Interviewer: The target is the flagellar assembly factor FliW from Microbacteriaceae: MNLTFIAPPPGFDPHTVFDLTTVEGAAGLYTLEDVDGADLRLFLVAPQLFVPDYSPELTTEHFAPLGAADASDVDVFVVASIEDGAPVVNLLAPILVNPSTLSATQVILDEKDWPLRAELIRPAA

The starting nanobody, numbered sequentially, is: QVQLVESGGGSVQAGGSLRLSCAASGSSLSNYNVAWFRQAPGKGREGVAVIYMGPQYADAVKGRFTISQDNAKNTLYLQMNSLKPEDTAMYYCAAYSLADIWRPPFSTDGIDYWGQGTQVTVSS

In silico complex, binder last:
Amino acid sequence: MNLTFIAPPPGFDPHTVFDLTTVEGAAGLYTLEDVDGADLRLFLVAPQLFVPDYSPELTTEHFAPLGAADASDVDVFVVASIEDGAPVVNLLAPILVNPSTLSATQVILDEKDWPLRAELIRPAA
Amino acid sequence: QVQLVESGGGSVQAGGSLRLSCAASGSSLSNYNVAWFRQAPGKGREGVAVIYMGPQYADAVKGRFTISQDNAKNTLYLQMNSLKPEDTAMYYCAAYSLADIWRPPFSTDGIDYWGQGTQVTVSS
Repeated sequence: MNLTFIAPPPGFDPHTVFDLTTVEGAAGLYTLEDVDGADLRLFLVAPQLFVPDYSPELTTEHFAPLGAADASDVDVFVVASIEDGAPVVNLLAPILVNPSTLSATQVILDEKDWPLRAELIRPAA
Repeated sequence: QVQLVESGGGSVQAGGSLRLSCAASGSSLSNYNVAWFRQAPGKGREGVAVIYMGPQYADAVKGRFTISQDNAKNTLYLQMNSLKPEDTAMYYCAAYSLADIWRPPFSTDGIDYWGQGTQVTVSS
């Protein structure tokens, strides 16, 4: 899925165009890579599989710049990283995607208690 | 499906630098998490650096070694600066599935592919 960010994600200036791709063999895991081959890659997680208690409240200021009429028109992803040898996700700053417009943005939630670093819950084996 | 061949090892004085290369064939390295491991004589194989949701480094090499990947050349690199005698080891390139997010990054268990190794010797 080719996405256009409404502004470069933090750390990726000036790049705004990225490919969102599923990872084979790992449901809910994605890569986000710039289309120019500059070796800029993030891992994204669909949080409903790994952080079932995550329920961010999105506002019109979050989704309207993506051309969305309400929160149900956007998909939510969270950036994964490694902390102390374990995978964690940033629940404070999700990436929002409107699949109808192919636009994306990273937002910072106003809600208290969403951590910058949360452990993933491993799906049952 | 990927073959890994290391090069760039050799002998160097303490404080010197070396750059290791790992050329891949048969598949793109972008399809894997990729790493450098090392094994000193009489010791177990230990992790040095890995690209696993970004670069990760063993404490012993932080600030001195840099892992990088050139996908156009399908090659993994390890830039080793400020080398010390304790860095003397056989250095191995390794690759494993991107889907394997639950394995500790420096574990040798579950590595899908290993190279043959390149020797680095650091003299005082």

Designer: All structures and binding changes here are a model's predictions, not observations.

Interviewer: Would one expect P105S to bind less well than the starting design?

Designer: No, comparable binding is expected. The binder's CDR3 Pro105 rests against target Gly85, while serine only grazes it. That small contact seems dispensable, and proline stays.

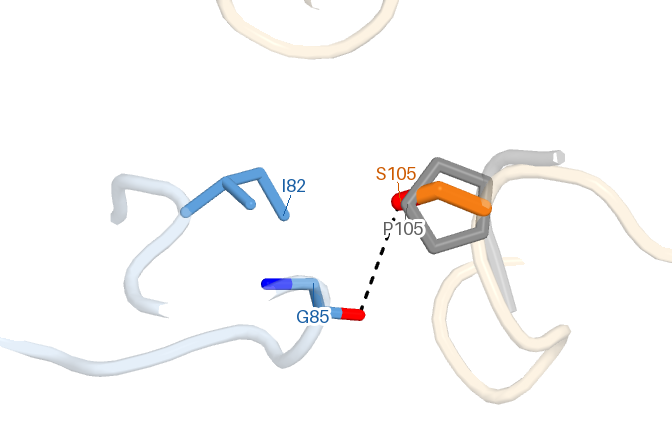
P105S beside target Ile82 and Gly85, with the old side chain gray, the new one orange and target residues blue. Each close-up shows one of several predicted models, with close polar atoms joined by dashes; the text follows the consensus of the predictions, so the two can differ.

Interviewer: Should S30R+Q56Y be considered a gain-of-binding variant?

Designer: Yes, it gains predicted binding and becomes the current lead. In CDR1, Arg30 keeps serine's backbone hydrogen bond to target Arg41. In CDR2, Gln56 touched only target Ile82, whereas Tyr56 also covers Asp84 and Gly85 and hydrogen-bonds to the Gly85 backbone. The broad ring may suit that loop, but the edits' contributions can't be separated.

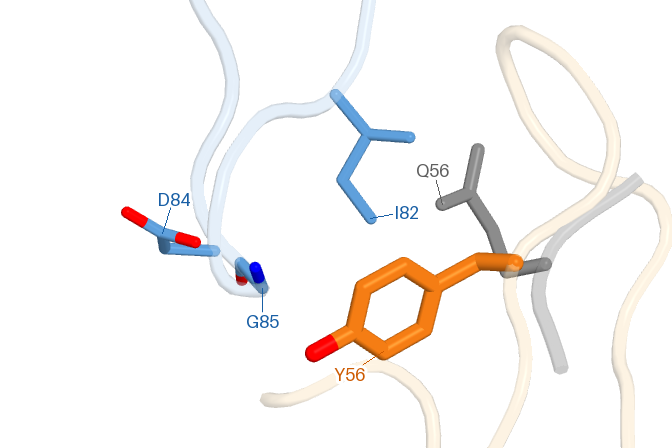
Q56Y with target Ile82, Asp84 and Gly85.

Interviewer: I only have budget for improvements. Does L98G qualify?

Designer: It doesn't; predicted binding falls sharply. CDR3's Leu98 lies against target Phe43, and with glycine the model finds no convincing complex. Removing the side chain probably leaves a hydrophobic gap.

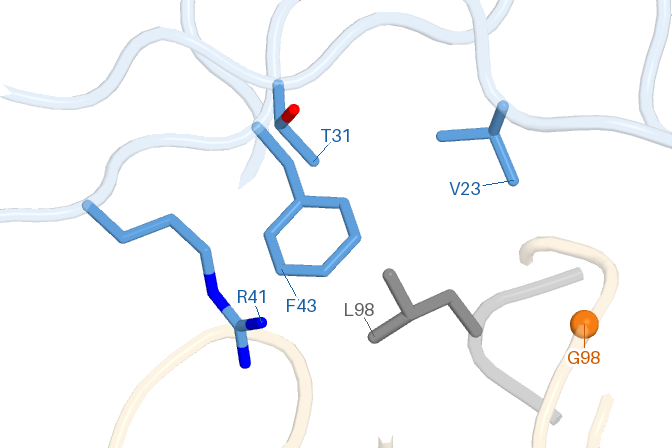
L98G laid onto the earlier pose, near target Val23 and Phe43.

Interviewer: Is Y52R+M53L likely to hurt the interaction?

Designer: No, it is predicted to help, and both CDR2 edits join the current lead. Tyr52 leaned on target Ile82; Arg52 instead hydrogen-bonds to the Gly85 backbone. Leu53 keeps methionine's contacts with target Phe43, Ser81 and Pro87, though not Ala80. Less flexible leucine may fit this largely nonpolar patch well, but either edit could explain the gain.

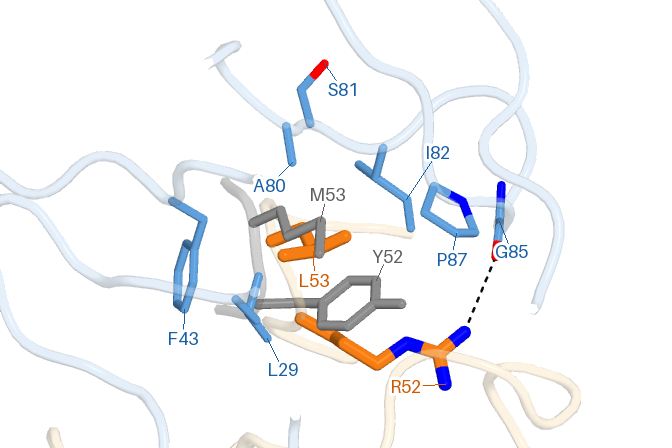
Y52R+M53L with target Phe43, Ser81, Ile82, Gly85 and Pro87.

Interviewer: Would one expect L53N+Y56D to bind less well than the current lead?

Designer: Yes, much weaker binding is expected. Asn53 retains only target Phe43, Asp56 loses tyrosine's hold on the target loop, and the binder shifts. Polar asparagine probably replaces leucine poorly, and target Asp84 may repel the new aspartate.

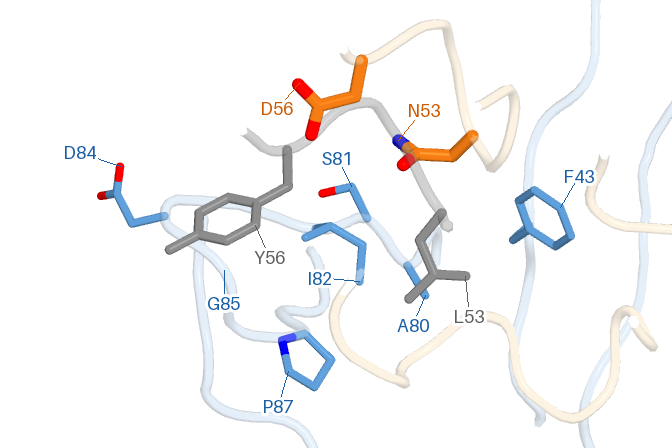
L53N+Y56D with target Phe43, Ser81, Asp84, Gly85 and Pro87.

Interviewer: Does R30K+L53K count as a gain?

Designer: No, it loses predicted binding heavily, with no reliable pose. In the current lead, Arg30 now forms a salt bridge with target Glu33. Lysine preserves that positive charge, so I suspect Lys53 more, since it puts a charge against target Phe43. The pair doesn't settle it.

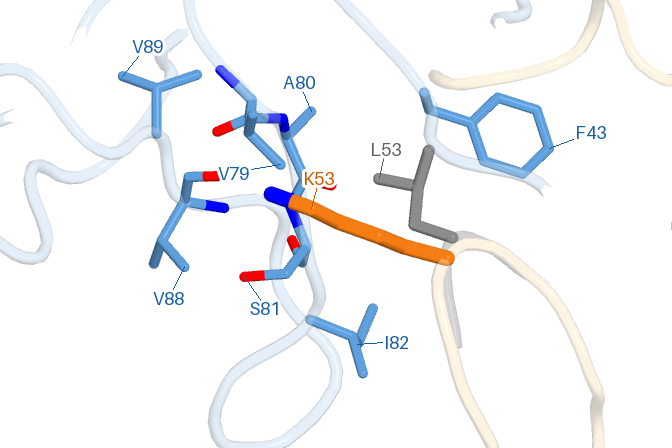
L53K laid onto the earlier pose, near target Phe43, Ala80 and Ser81.

Interviewer: Does R52F+W102R earn a place in my budget?

Designer: It doesn't; computed binding drops steeply. Phe52 gives up the hydrogen bond to target Gly85 and scarcely reaches Ile82. CDR3's Trp102 spans target Phe50, Pro87 and Leu120 through Pro123, while arginine keeps only Phe50, Leu120 and Arg122, whose charge it shares. The binder's framework Asn71 also lets go of target Asp39. Losing the aromatic ring at 102 is a plausible cause, though not isolated.

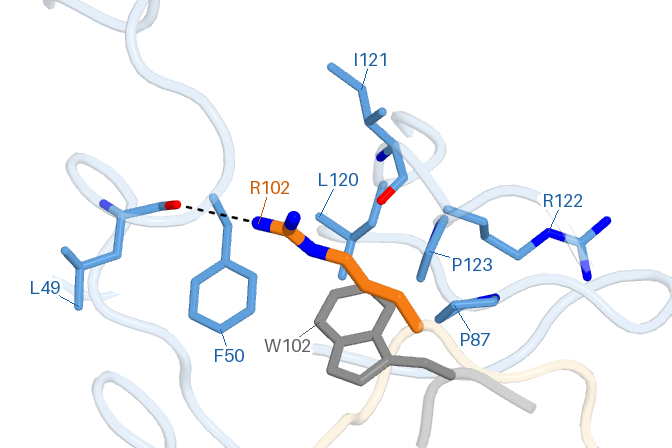
W102R with target Phe50, Pro87 and Leu120 through Pro123.

Interviewer: Is R30G likely to hurt?

Designer: Yes, it likely does. Glycine keeps the backbone hydrogen bond to target Arg41 but loses the salt bridge to Glu33. This single edit suggests that arginine's side chain contributes in its own right.

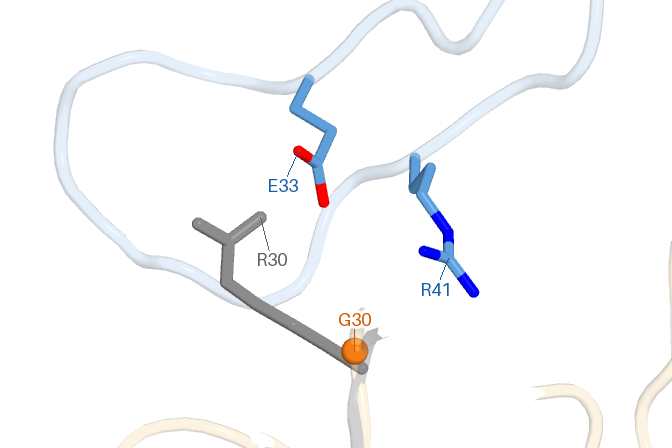
R30G with target Glu33 and Arg41.

Interviewer: Is G54Y+I101S predicted to bind less well than the current lead?

Designer: Yes, far weaker binding is predicted, and no dependable pose emerges. CDR2's Gly54 just brushes target Ile82, where tyrosine may not fit. CDR3's Ile101 sits against target Leu29, a hydrophobic contact that serine would replace poorly. Either could be responsible.

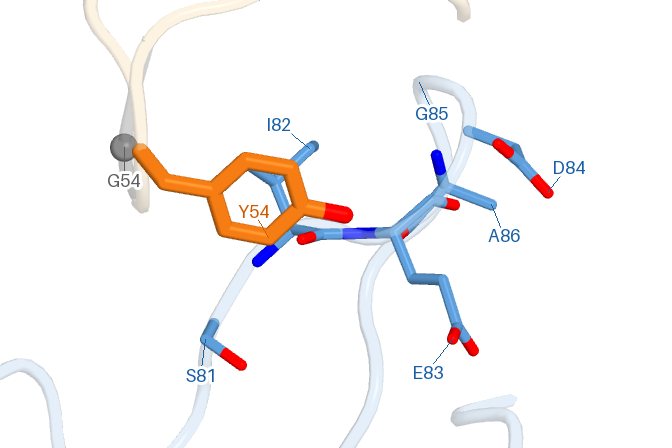
G54Y laid onto the earlier pose, near target Ser81 through Ala86.

Interviewer: Should P105V be considered a gain?

Designer: Yes, predicted binding improves, making this the current lead. Pro105 had come to only skim target Gly85, and valine settles against it. A branched nonpolar side chain may fill that space better than proline or serine. The gain comes even though the binder's Arg52 loses its hydrogen bond to Gly85.

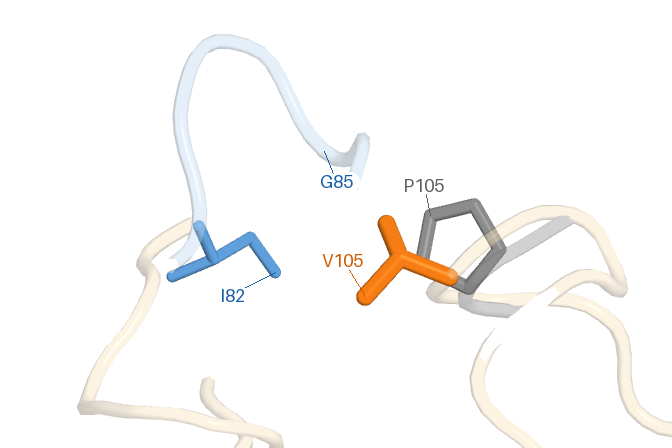
P105V beside target Ile82 and Gly85.

Interviewer: Does L98E qualify as an improvement?

Designer: It doesn't; modelled binding falls a long way, with no trustworthy pose. Leu98 now nestles against both target Val23 and Phe43. Burying a carboxylate there would probably cost it water without supplying a good partner.

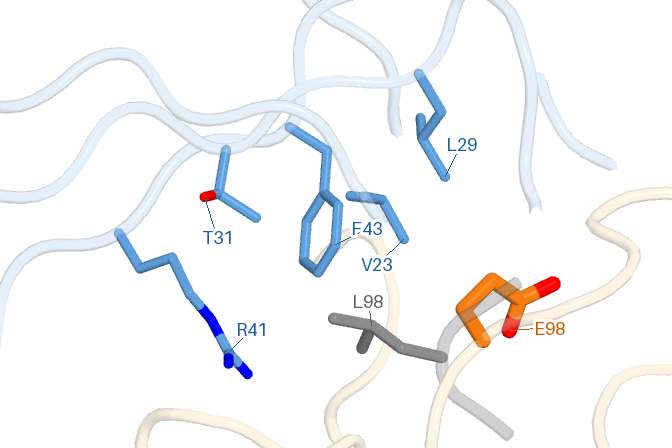
L98E with target Val23, Leu29, Thr31, Arg41 and Phe43.

Interviewer: Is R30S+I101L likely to harm the interaction?

Designer: Yes, it likely harms it badly, and the model cannot place the binder with confidence. Ser30 cannot make the salt bridge to target Glu33, and Leu101 changes the shape facing target Leu29. The starting design also had Ser30, so isoleucine's branching may matter, but the old contacts don't explain so large a loss.

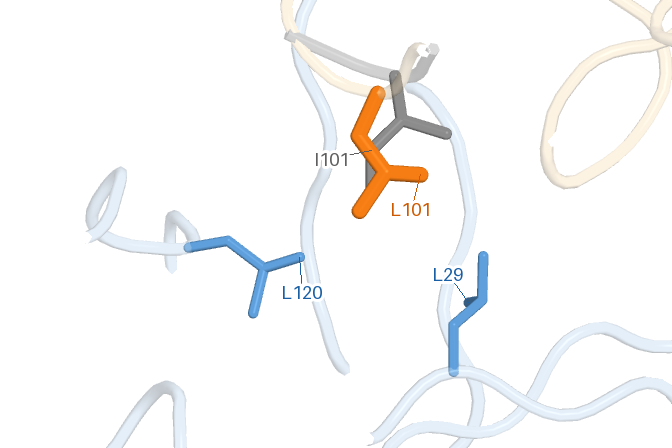
I101L with target Leu29 and Leu120.

Interviewer: Would one expect W102F to bind less well?

Designer: No, similar binding is expected. Phenylalanine reaches the same target residues: Phe50, Pro87 and Leu120 through Pro123. A smaller aromatic ring apparently suffices, though with no gain the current lead keeps tryptophan.

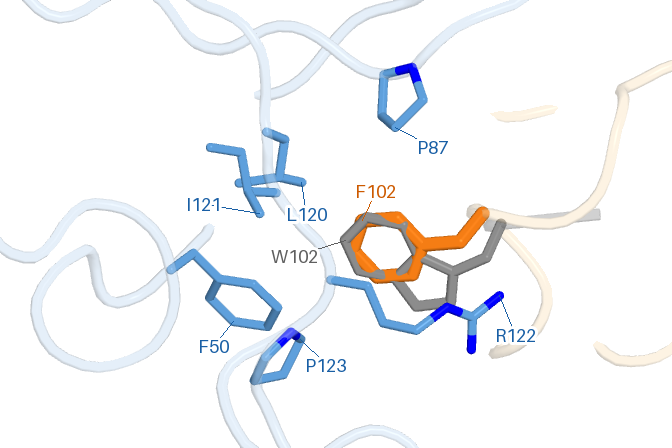
W102F with target Phe50, Pro87 and Leu120 through Pro123.

Interviewer: Is L98Y a gain-of-binding variant?

Designer: No, it loses much of its predicted binding, and no credible complex forms. Tyrosine is longer and more rigid than leucine and carries a hydroxyl, so it may not fit the space by target Val23 and Phe43.

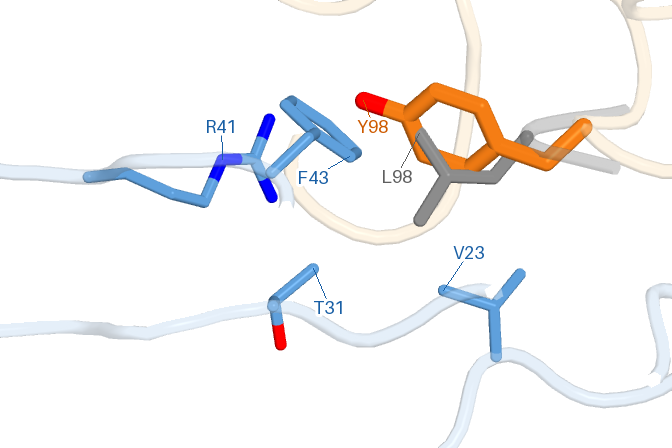
L98Y laid onto the earlier pose, near target Val23 and Phe43.

Interviewer: Would L53K+G54S be worth my budget?

Designer: It wouldn't; predicted binding plunges and the pose is unresolved. Leu53 covers target Phe43, Ala80, Ser81 and Pro87. Both variants with Lys53 fare badly, suggesting that this patch resists charge, although Ser54 could also crowd target Ile82 or restrict the binder's loop.

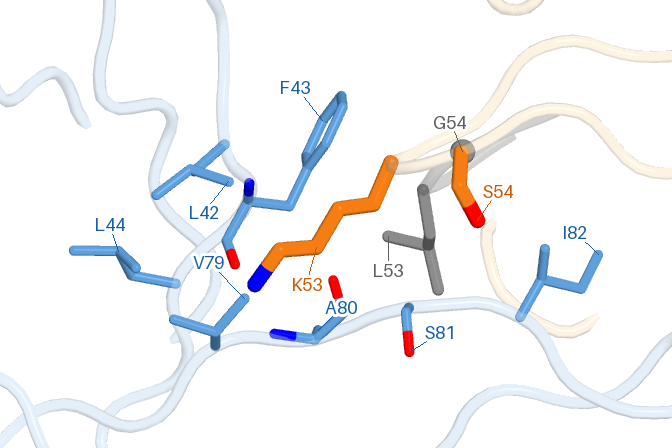
L53K+G54S laid onto the earlier pose, near target Phe43, Ala80, Ser81 and Ile82.

Interviewer: Is L98K likely to hurt?

Designer: Yes, it likely hurts severely, again leaving no reliable pose. Lysine brings charge to leucine's spot by target Val23 and Phe43. With glycine, glutamate and tyrosine also faring poorly, the site appears selective for both size and hydrophobicity.

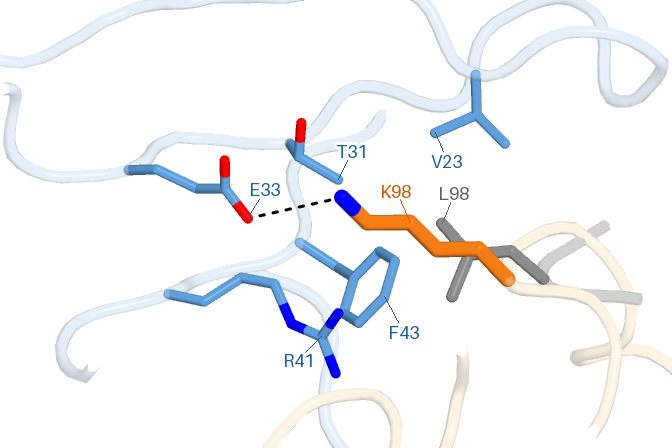
L98K with target Val23, Thr31, Glu33, Arg41 and Phe43.

Interviewer: Which design comes out best?

Designer: The lead from the P105V step, carrying S30R+Y52R+M53L+Q56Y+P105V. It is predicted to bind far better than the start, with moderate confidence in its interface.

Its sequence is: QVQLVESGGGSVQAGGSLRLSCAASGSSLRNYNVAWFRQAPGKGREGVAVIRLGPYYADAVKGRFTISQDNAKNTLYLQMNSLKPEDTAMYYCAAYSLADIWRPVFSTDGIDYWGQGTQVTVSS

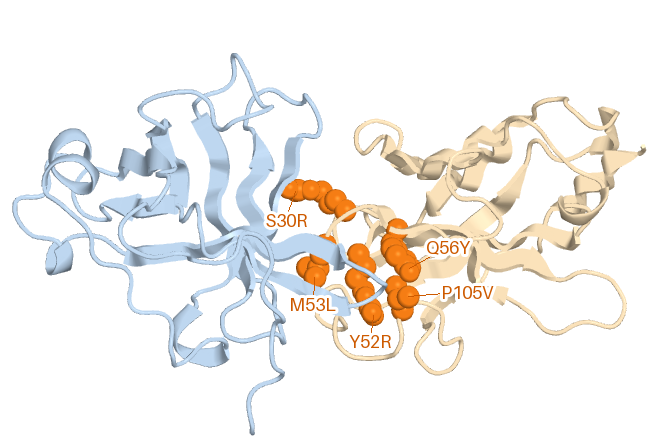
The final complex, with the target pale blue, the binder pale orange and side chains that differ from the start as orange spheres.

Interviewer: What does this target want from a binder?

Designer: The predictions favor a nonpolar core: the binder's Leu98 against target Val23 and Phe43, Leu53 on the patch from Phe43 to Pro87, and an aromatic residue at 102 across Phe50 and Leu120 through Pro123. Around it, they favor the binder's Arg30 pairing with target Glu33, Val105 against Gly85, and Tyr56 over the Asp84 loop. The binder's Asn71 hydrogen-bonds to target Asp39 but is never varied, and its Arg52 ends without a steady contact.

They argue against shrinking, enlarging or charging the binder's Leu98, and against stripping away the Arg30 side chain. On evidence from paired edits only, they also discourage polar or charged residues at binder position 53, aspartate at 56, arginine at 102, and replacing Gly54 or Ile101.